Target (UniProt F1RD40): FNISVQSGYEAISQELCVVTCLKDLTSVVDIKTSSRPAMIGSLTDGSTETFWESGDEDKNKTKSITISCVKGINASYVSVHVDNSRDIGNKVTSMIFLCGKAVEDLCRIKQIDLDSRHMGWVTSELPGGDHHVIKIELKGPENTLRVRQVKVLGWKEGESIKIAGQISASVAQQKNCEA

Starting antibody Fv: VH: QVQLVQSGAEVKKPGASVKVSCKASGYTFTDYDINWVRQATGQGLEWMGWMNPYSGYTYYAQKFQGRVTMTRNTSISTAYMELSSLRSEDTAVYYCAREGWDYNYFDYWGQGTTVTVSS VL: QSVLTQPPSVSAAPGQKVTISCSGSSSNIGDNYVSWYQQLPGTAPKLLIYDNNKRPSGIPDRFSGSKSGTSATLGITGLQTGDEADYYCGTWDSSLSTGYVFGGGTKLTVL

The predicted pose of the binder on its target:
């Protein structure tokens, strides 16, 4: 597995769509930022030229992006695009991924540290189970930071039962063919 | 159940200080910031500042810088607000309020403490 | 004078609908989340709406919030006599005097 940080989201998304039939669910989840909600559109517009920048509403507290899934939406991966090479005064050097049933009951999944020149996607696989909330805590050396895109990959109940059944049969056939 | 219970009414003379207490119960005191808000009779709400009970860090509204001190005693889950150099304009009901988990909204409020400043 | 401007009063009959406006600027309502508080006579304020349009548990869905540009609106349908209270908007203000600000309040009378 030799994927650069810049291309990690694209490679993972393509592989997962073939094996599991995961879909881009970003447009059907609720996204909250810790500050500057007027800029949330920059996270989901499909462009890495726009950004969300954290604001004074955060005070000295943790800066974050929180994703909430309604019943029937199952997130499997979350990806975050940052560009420390352009966002010199607004770098993100660490991301902590959490998930759970509610914002007050989150468990830490993993931490990913980024160098000061990172440009590209940062992706976390989410554990299986009944998770309704994903939180990404963001850290950097400056008072503010920028994120340029967020993507959520997963499946919808109903679609996933039909697709999962077909994918499971296809995966079993692919394994047999490869053997 | 979340509850914030404040100390009783105070009558003070100009130039004195007042210290209002706010005892929290029904949640982990150190997990949520405490804000202080006052309301003069017939007037609106005025934010005074916030305090982080875990670290003790404080942030005061500019109007009250130099006169207000917010503290806590975590062993008894109690927050305090002290206002010094009192003037008649400081006559108000003083509230403590818990800041919600997602910041910058006040989901539970104390019953209020009336502070009267008169000569 | 309040940084956030609300009408001083509104009134309507039981069963009717009212809206309460809150006007601010890009440094407060424009950039930041808006909350609404109800203060019944002689009581402490109570949270009605947070994050622009979300209701805490126990708040009926006849209370709603919305935000457009630098203005926020509290909507109340199916008015009841128990809704007679003062209503305040609140938000963070990122201007030179950074901090939390409330609107001047709106007295709702149910006739």
């Amino acid at each position: 597995f030799n994927i650069s940080v810049q291309s990690g989201y694209e490679a993972i998304s393509q592989e997962l769509c073939v094996v599991t039939c995961l879909k881009d669910l970003t447009s059907v989840v609720d996204i909250k930022t810790s500050s500057r909600p007027a800029m949330i559109g920059s996270l989901t517009d499909g462009s890495t030229e726009t950004f969300w920048e954290s604001g004074d509403e955060d005070k000295n507290k943790t800066k974050s992006i929180t994703i909430s899934c309604v019943k029937g939406i199952n997130a499997s991966y979350v990806s975050v695009h940052v560009d420390n090479s352009r966002d010199i005064g607004n770098k993100v050097t660490s991301m902590i991924f959490l998930c759970g049933k509610a914002v007050e009951d989150l468990c830490r999944i993993k931490q990913i540290d980024l160098d000061s020149r990172h440009m590209g996607w940062v992706t976390s696989e989410l554990p299986g189970g009944d998770h309704h909330v994903i939180k990404i805590e963001l850290k950097g050396p400056e008072n503010t930071l920028r994120v340029r895109q967020v993507k959520v990959l997963g499946w919808k109940e109903g679609e996933s039962i039909k697709i999962a059944g077909q994918i499971s049969a296809s995966v079993a056939q692919q394994k047999n063919c490869e053997a | 159940q979340v509850q914030l219970v404040q100390s009783g009414a105070e009558v003070k003379k100009p130039g004195a200080s007042v210290k209002v207490s706010c005892k929290a119960s029904g949640y982990t005191f150190t997990d949520y910031d405490i804000n202080w808000v006052r309301q003069a009779t017939g007037q609106g709400l005025e934010w005074m500042g916030w305090m982080n009970p875990y670290s003790g860090y404080t942030y005061y509204a500019q109007k009250f810088q130099g006169r207000v001190t917010m503290t806590r005693n975590t062993s008894i889950s109690t927050a305090y607000m002290e206002l010094s150099s009192l003037r008649s304009e400081d006559t108000a009901v003083y509230y403590c309020a818990r800041e919600g988990w997602d910041y910058n909204y006040f989901d539970y409020w104390g019953q209020g403490t009336t502070v009267t400043v008169s000569s | 004078q309040s940084v956030l401007t609300q009408p001083p009063s509104v009134s309507a009959a039981p069963g009717q609908k009212v809206t309460i406006s809150c006007s601010g600027s890009s440094s407060n309502i424009g950039d930041n989340y808006v909350s609404w508080y109800q203060q019944l006579p002689g009581t402490a304020p109570k949270l009605l709406i947070y994050d622009n349009n979300k209701r805490p548990s126990g708040i009926p869905d006849r209370f709603s919030g919305s935000k457009s540009g630098t203005s926020a609106t509290l909507g109340i349908t199916g008015l009841q006599t128990g809704d007679e209270a003062d209503y305040y908007c609140g938000t963070w203000d990122s201007s030179l005097s950074t901090g939390y600000v409330f609107g001047g309040g709106t007295k709702l009378t149910v006739l």

Numbering runs sequentially along each chain, not by an antibody scheme. All structures and effects on binding are computed predictions, not measurements.

The site is highly charged. Target K59 and K61 pair with heavy-chain E99, while target D56 and E57 lie against light-chain W92. On a target strand, D30 and K32 form salt bridges with light-chain K54 and D51, respectively. Target V103 offers a hydrophobic contact to heavy-chain W101 in CDR-H3.

## Variant 1

Heavy-chain Y57D+Y105H is combined with light-chain T98A. Heavy-chain Y57 grazes target N60, light-chain T98 grazes target D56, and heavy-chain Y105 has no stable contact. The variant is predicted to bind slightly worse, so the start remains the running best.

Neither new heavy-chain residue engages the target, and heavy-chain N104 loses its hydrogen bond to target K59. The cost cannot be assigned to one mutation.

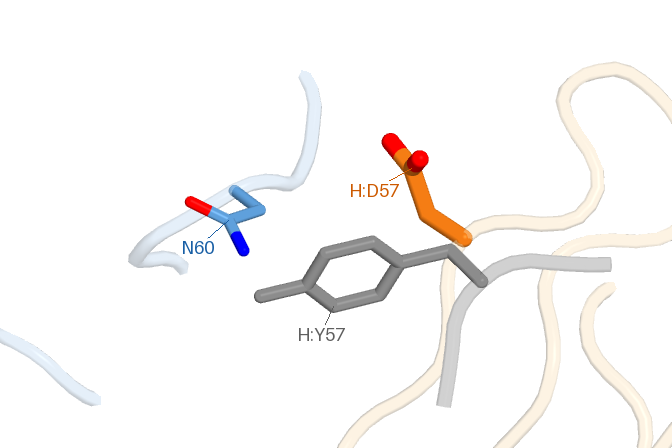
Heavy-chain Y57D beside target N60, with the old side chain gray, the new one orange and the target blue. In every panel, a dashed line is a polar contact in that particular model; the text goes by what most predictions agree on, which may be fewer bonds.

## Variant 2

Heavy-chain Y57D+N104Q comes with light-chain T98A. Heavy-chain N104 rests on target E57 and hydrogen-bonds to its backbone and to target K59. Carrying these mutations, the binder is expected to attach far less firmly, and they are dropped.

No reliable bound arrangement emerges. Glutamine keeps the amide, but its extra methylene may not fit this close to the target.

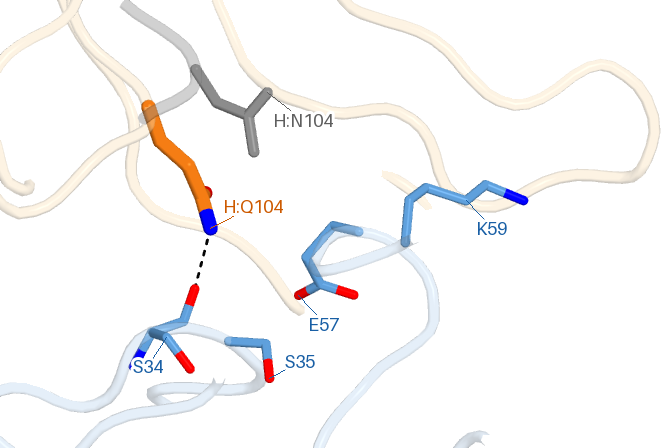
Heavy-chain N104Q with target S34, S35, E57 and K59.

## Variant 3

Heavy-chain Y57D joins light-chain T98A+G99H, where the glycine has no lasting target contact. If these go ahead, the running best is predicted to be much the better binder, so it stays.

The complex is too uncertain to read contacts from. Histidine may crowd CDR-L3 or disfavor a backbone shape that glycine allows.

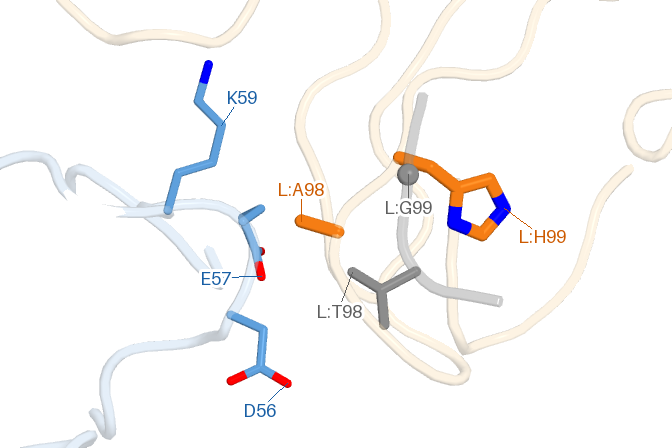
Light-chain T98A+G99H with target D56, E57 and K59.

## Variant 4

Heavy-chain Y57D+G100R accompanies light-chain T98A. Heavy-chain G100 does not consistently touch the target. In silico, affinity declines relative to the running best, which is retained.

The arginine lies against target V103 and makes a backbone hydrogen bond with target K61. However, heavy-chain W101 loses its hydrogen bond to target V103, and heavy-chain D102 lets go of target K32. The added bulk probably displaces these neighbors.

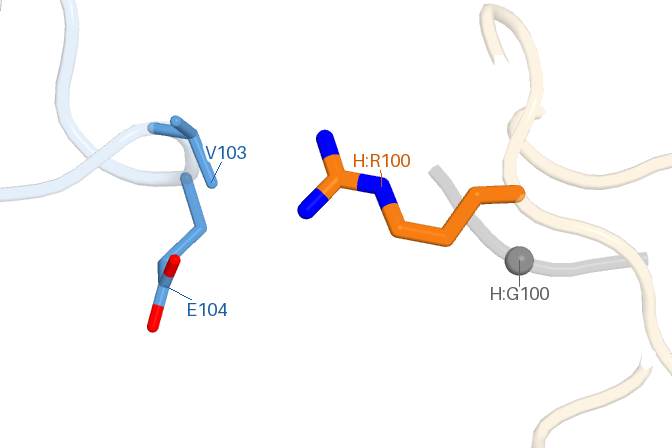
Heavy-chain G100R with target V103 and E104.

## Variant 5

Heavy-chain N52S+Y57D is paired with light-chain T98G. Heavy-chain N52 has no regular partner on the target. When these enter the running best, predicted binding is essentially unchanged, and the variant is set aside.

Heavy-chain D57 hydrogen-bonds to target N60, and light-chain W92 to target D56. Such bonds may only repay the cost of displacing water.

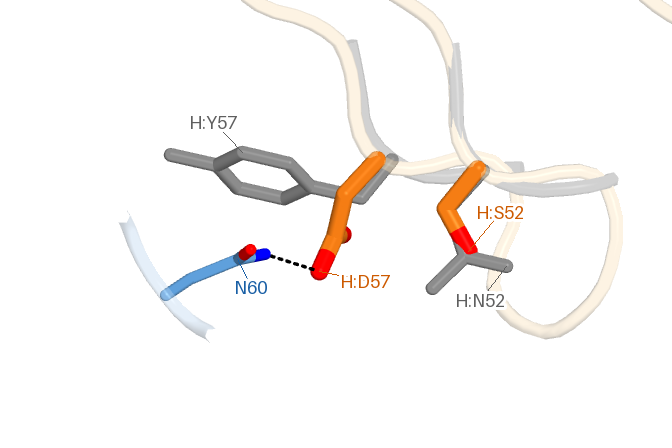
Heavy-chain N52S+Y57D with target N60.

## Variant 6

Heavy-chain Y57D comes with light-chain N32K+S35H+T98A. Light-chain N32 rests against target E57, while light-chain S35 makes no stable contact. The variant is predicted to bind better and becomes the running best.

Light-chain K32 forms salt bridges with target D56 and E57. It also approaches the like charge of target R36, which gains a salt bridge to light-chain D31. Both hydrogen bonds from variant 5 appear, while two others, to target K59 and E57, are lost. Pairing lysine with the acidic patch is the likeliest benefit, though it is not tested alone.

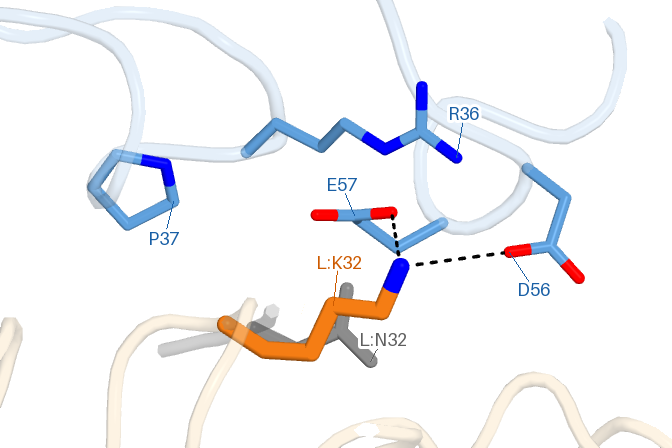
Light-chain N32K with target R36, P37, D56 and E57.

## Variant 7

Heavy-chain Y105F is combined with the light-chain reversions K32N+H35S. The tyrosine only brushes target K32, the lysine bridges target D56 and E57, and the histidine has no stable contact. With these changes, the binder is expected to attach less firmly, so they are not kept.

Light-chain N32 still touches target E57, but the salt bridges to target D56, E57 and R36 disappear. This supports a role for the lysine, although the other mutations may contribute.

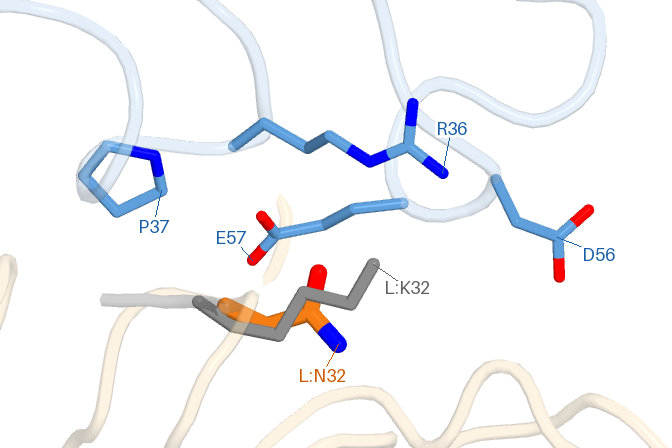
Light-chain K32N with target R36, P37, D56 and E57.

## Variant 8

Light-chain K32N+H35S now accompanies heavy-chain Y103F. This tyrosine lies against target S34, K61 and T62 and hydrogen-bonds to the T62 backbone. If these go ahead, the running best is predicted to bind far better than the variant, and it stands.

Phenylalanine keeps the target S34 and K61 contacts but loses T62, and the same light-chain salt bridges vanish. The steeper fall than in variant 7 suggests that the tyrosine hydroxyl matters.

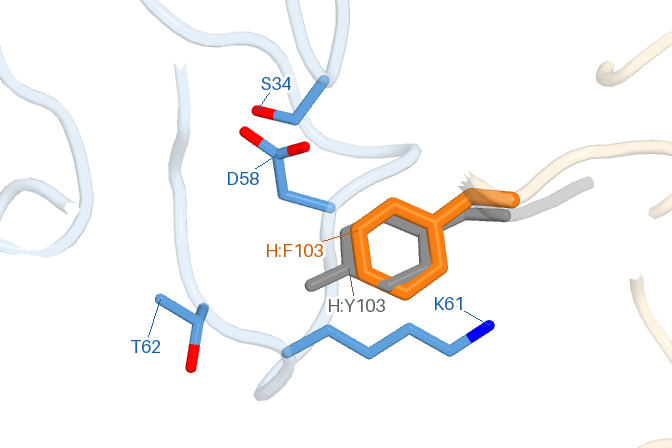
Heavy-chain Y103F with target S34, D58, K61 and T62.

## Variant 9

Heavy-chain W101L+N104P alters CDR-H3. The tryptophan contacts target V103 and hydrogen-bonds to its backbone, while the asparagine now only skims target S34, E57 and K59. In silico, affinity improves over the running best, and both mutations carry forward.

Leucine sits against target V103 and E104, and proline against target E57. Heavy-chain Y103 trades target K61 and T62 for packing and a hydrogen bond with E57. Compact, rigid proline may shape the loop in a way glutamine could not, but its effect cannot be separated from leucine's.

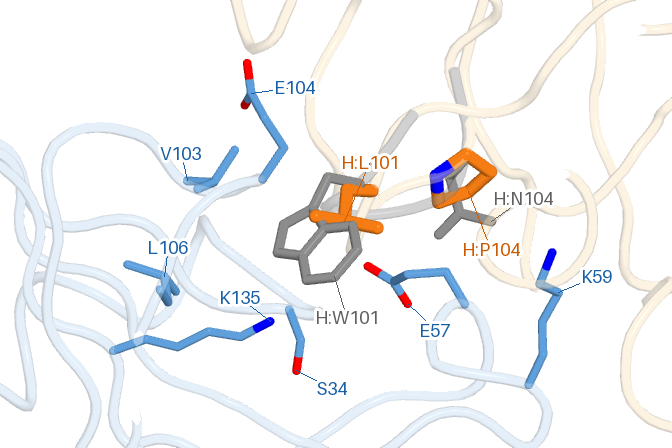
Heavy-chain W101L+N104P with target residues including E57, K59, V103 and E104.

## Variant 10

Heavy-chain L101Y alone replaces the leucine lying on target V103 and E104. When it is introduced, modelled binding weakens, so leucine stays.

Tyrosine makes only glancing contact with target K61, V103 and K135. Its hydroxyl may be costly to bury, keeping the ring from settling.

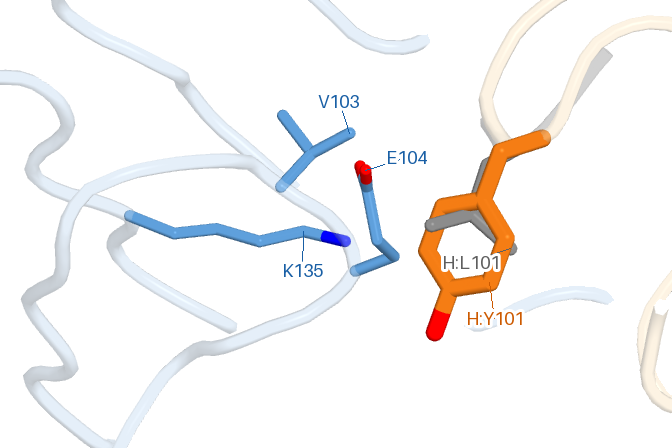
Heavy-chain L101Y with target V103, E104 and K135.

## Variant 11

Heavy-chain N35H+L101W joins light-chain Y100V. Of the replaced residues, only the leucine holds target contacts, with V103 and E104. The variant is predicted to bind slightly worse and is dropped.

Tryptophan keeps target V103 but not E104, and light-chain D51 loses its packing against target K32. The indole may be somewhat large here, though the other mutations could act indirectly.

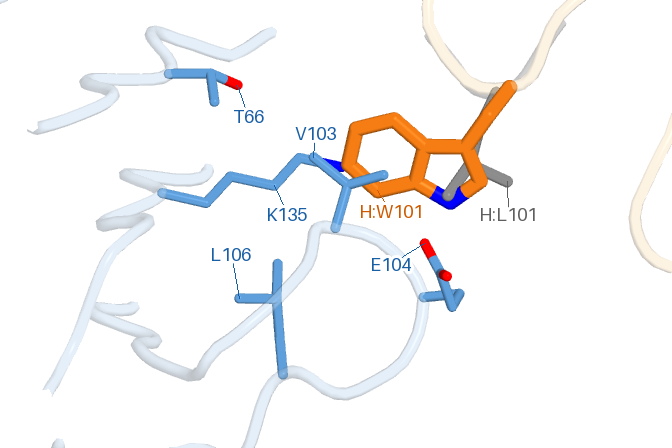
Heavy-chain L101W with target T66, V103, E104, L106 and K135.

## Variant 12

Heavy-chain D31S+N35H and light-chain Y100V replace residues without persistent target contacts. Carrying them, the binder is expected to attach about as firmly, and the running best is unchanged.

The contacts stay the same. This points tentatively to tryptophan as the cause of variant 11's small loss.

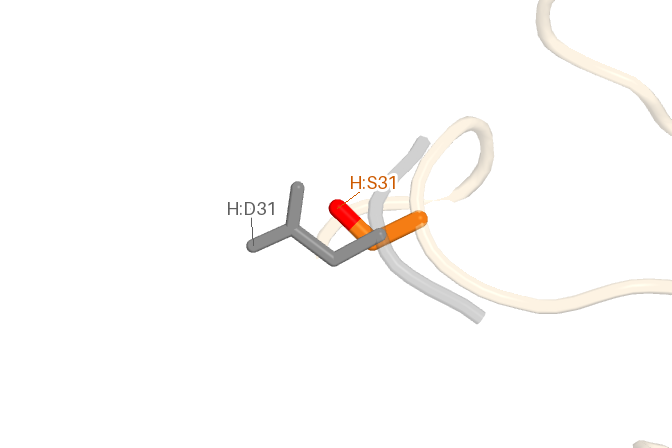
Heavy-chain D31S, with no target residue near enough to draw.

## Variant 13

Heavy-chain D31S+L101F comes with light-chain Y100I. Again only the leucine engages the target, at V103 and E104. If these go ahead, the running best is predicted to be roughly matched, so it keeps its place.

Phenylalanine takes over leucine's partners, apparently as an equivalent hydrophobe. Packing is gained at target R36 and reduced at target E57 and K32, which may cancel out.

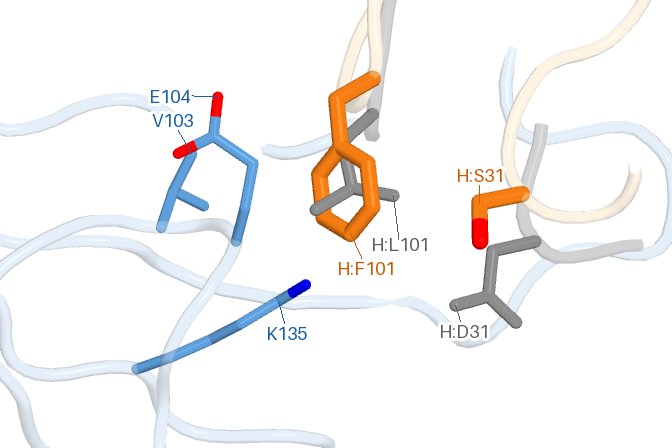
Heavy-chain D31S+L101F with target V103, E104 and K135.

## Variant 14

Heavy-chain N35H+L101F is paired with light-chain Y100I, replacing the same leucine on target V103 and E104 and two residues without stable contacts. In silico, affinity improves, making this the running best.

Phenylalanine now nestles among target T66, V103, L106 and K135, and its backbone hydrogen-bonds to target K32. Heavy-chain D102 gains a hydrogen bond to target S64. Unlike variant 13, this design has heavy-chain H35 and retains heavy-chain D31. The histidine makes no stable target contact and brought no gain in variant 12, so the mutations probably cooperate to seat the ring.

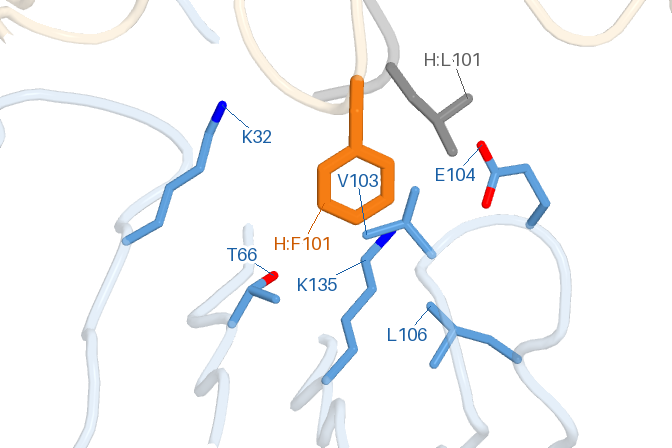
Heavy-chain L101F with target K32, T66, V103, E104, L106 and K135.

## Variant 15

Heavy-chain S55N+D57S changes two residues facing target N60, which the serine brushes and the aspartate hydrogen-bonds. When they are introduced, predicted binding weakens, and neither is kept.

Both new residues merely graze target N60. Heavy-chain F101 also loses its hold on target K32, T66 and V103, although heavy-chain D102 gains a salt bridge to target K32. The lost N60 bond and poorer ring seating may both contribute.

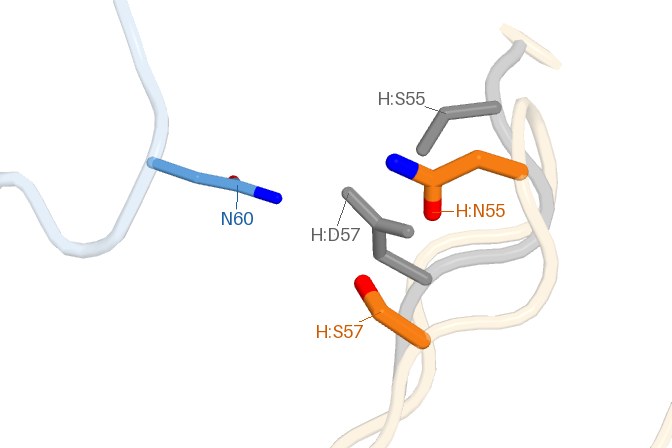
Heavy-chain S55N+D57S with target N60.

## The overall best

Variant 14 is the overall best and is predicted to bind far better than the start, with a confidently modelled interface. It carries heavy-chain N35H+Y57D+W101F+N104P and light-chain N32K+S35H+T98A+Y100I.

Final design: VH: QVQLVQSGAEVKKPGASVKVSCKASGYTFTDYDIHWVRQATGQGLEWMGWMNPYSGDTYYAQKFQGRVTMTRNTSISTAYMELSSLRSEDTAVYYCAREGFDYPYFDYWGQGTTVTVSS VL: QSVLTQPPSVSAAPGQKVTISCSGSSSNIGDKYVHWYQQLPGTAPKLLIYDNNKRPSGIPDRFSGSKSGTSATLGITGLQTGDEADYYCGTWDSSLSAGIVFGGGTKLTVL

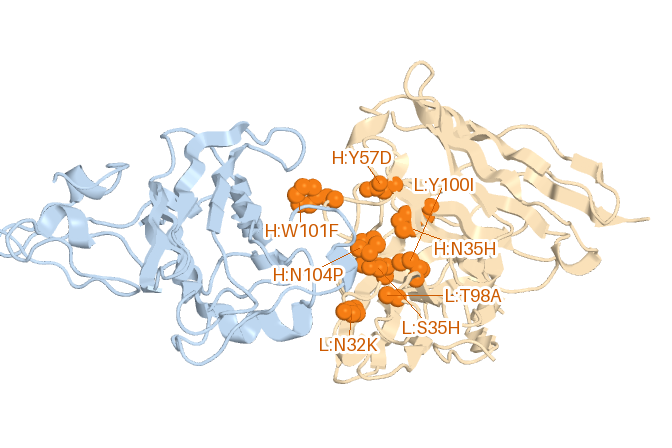
The final complex, with the target pale blue, the binder pale orange and side chains that differ from the start as orange spheres.

## What this target wants

The predictions favor matched charges around a well-seated hydrophobic residue. Acidic heavy-chain D33 and E99 meet target K59 and K61. Light-chain K32 and W92 cover target D56 and E57, while light-chain D31, D51 and K54 pair with target R36, K32 and D30, respectively. Heavy-chain W50 and light-chain Y33 add aromatic packing. Of these positions, only light-chain 32 was varied.

On the heavy chain, the predictions favor a nonpolar side chain at 101, with phenylalanine doing best alongside heavy-chain H35 and light-chain I100. They also favor tyrosine at heavy-chain 103 and, within the combinations tried, proline at 104 and aspartate at 57, facing target N60.

They argue against tyrosine, and less clearly tryptophan, at heavy-chain 101, phenylalanine at 103 and glutamine at 104. Bulky replacements for heavy-chain G100 or light-chain G99 also look risky, since residues without target contacts can still shape the loops that make them.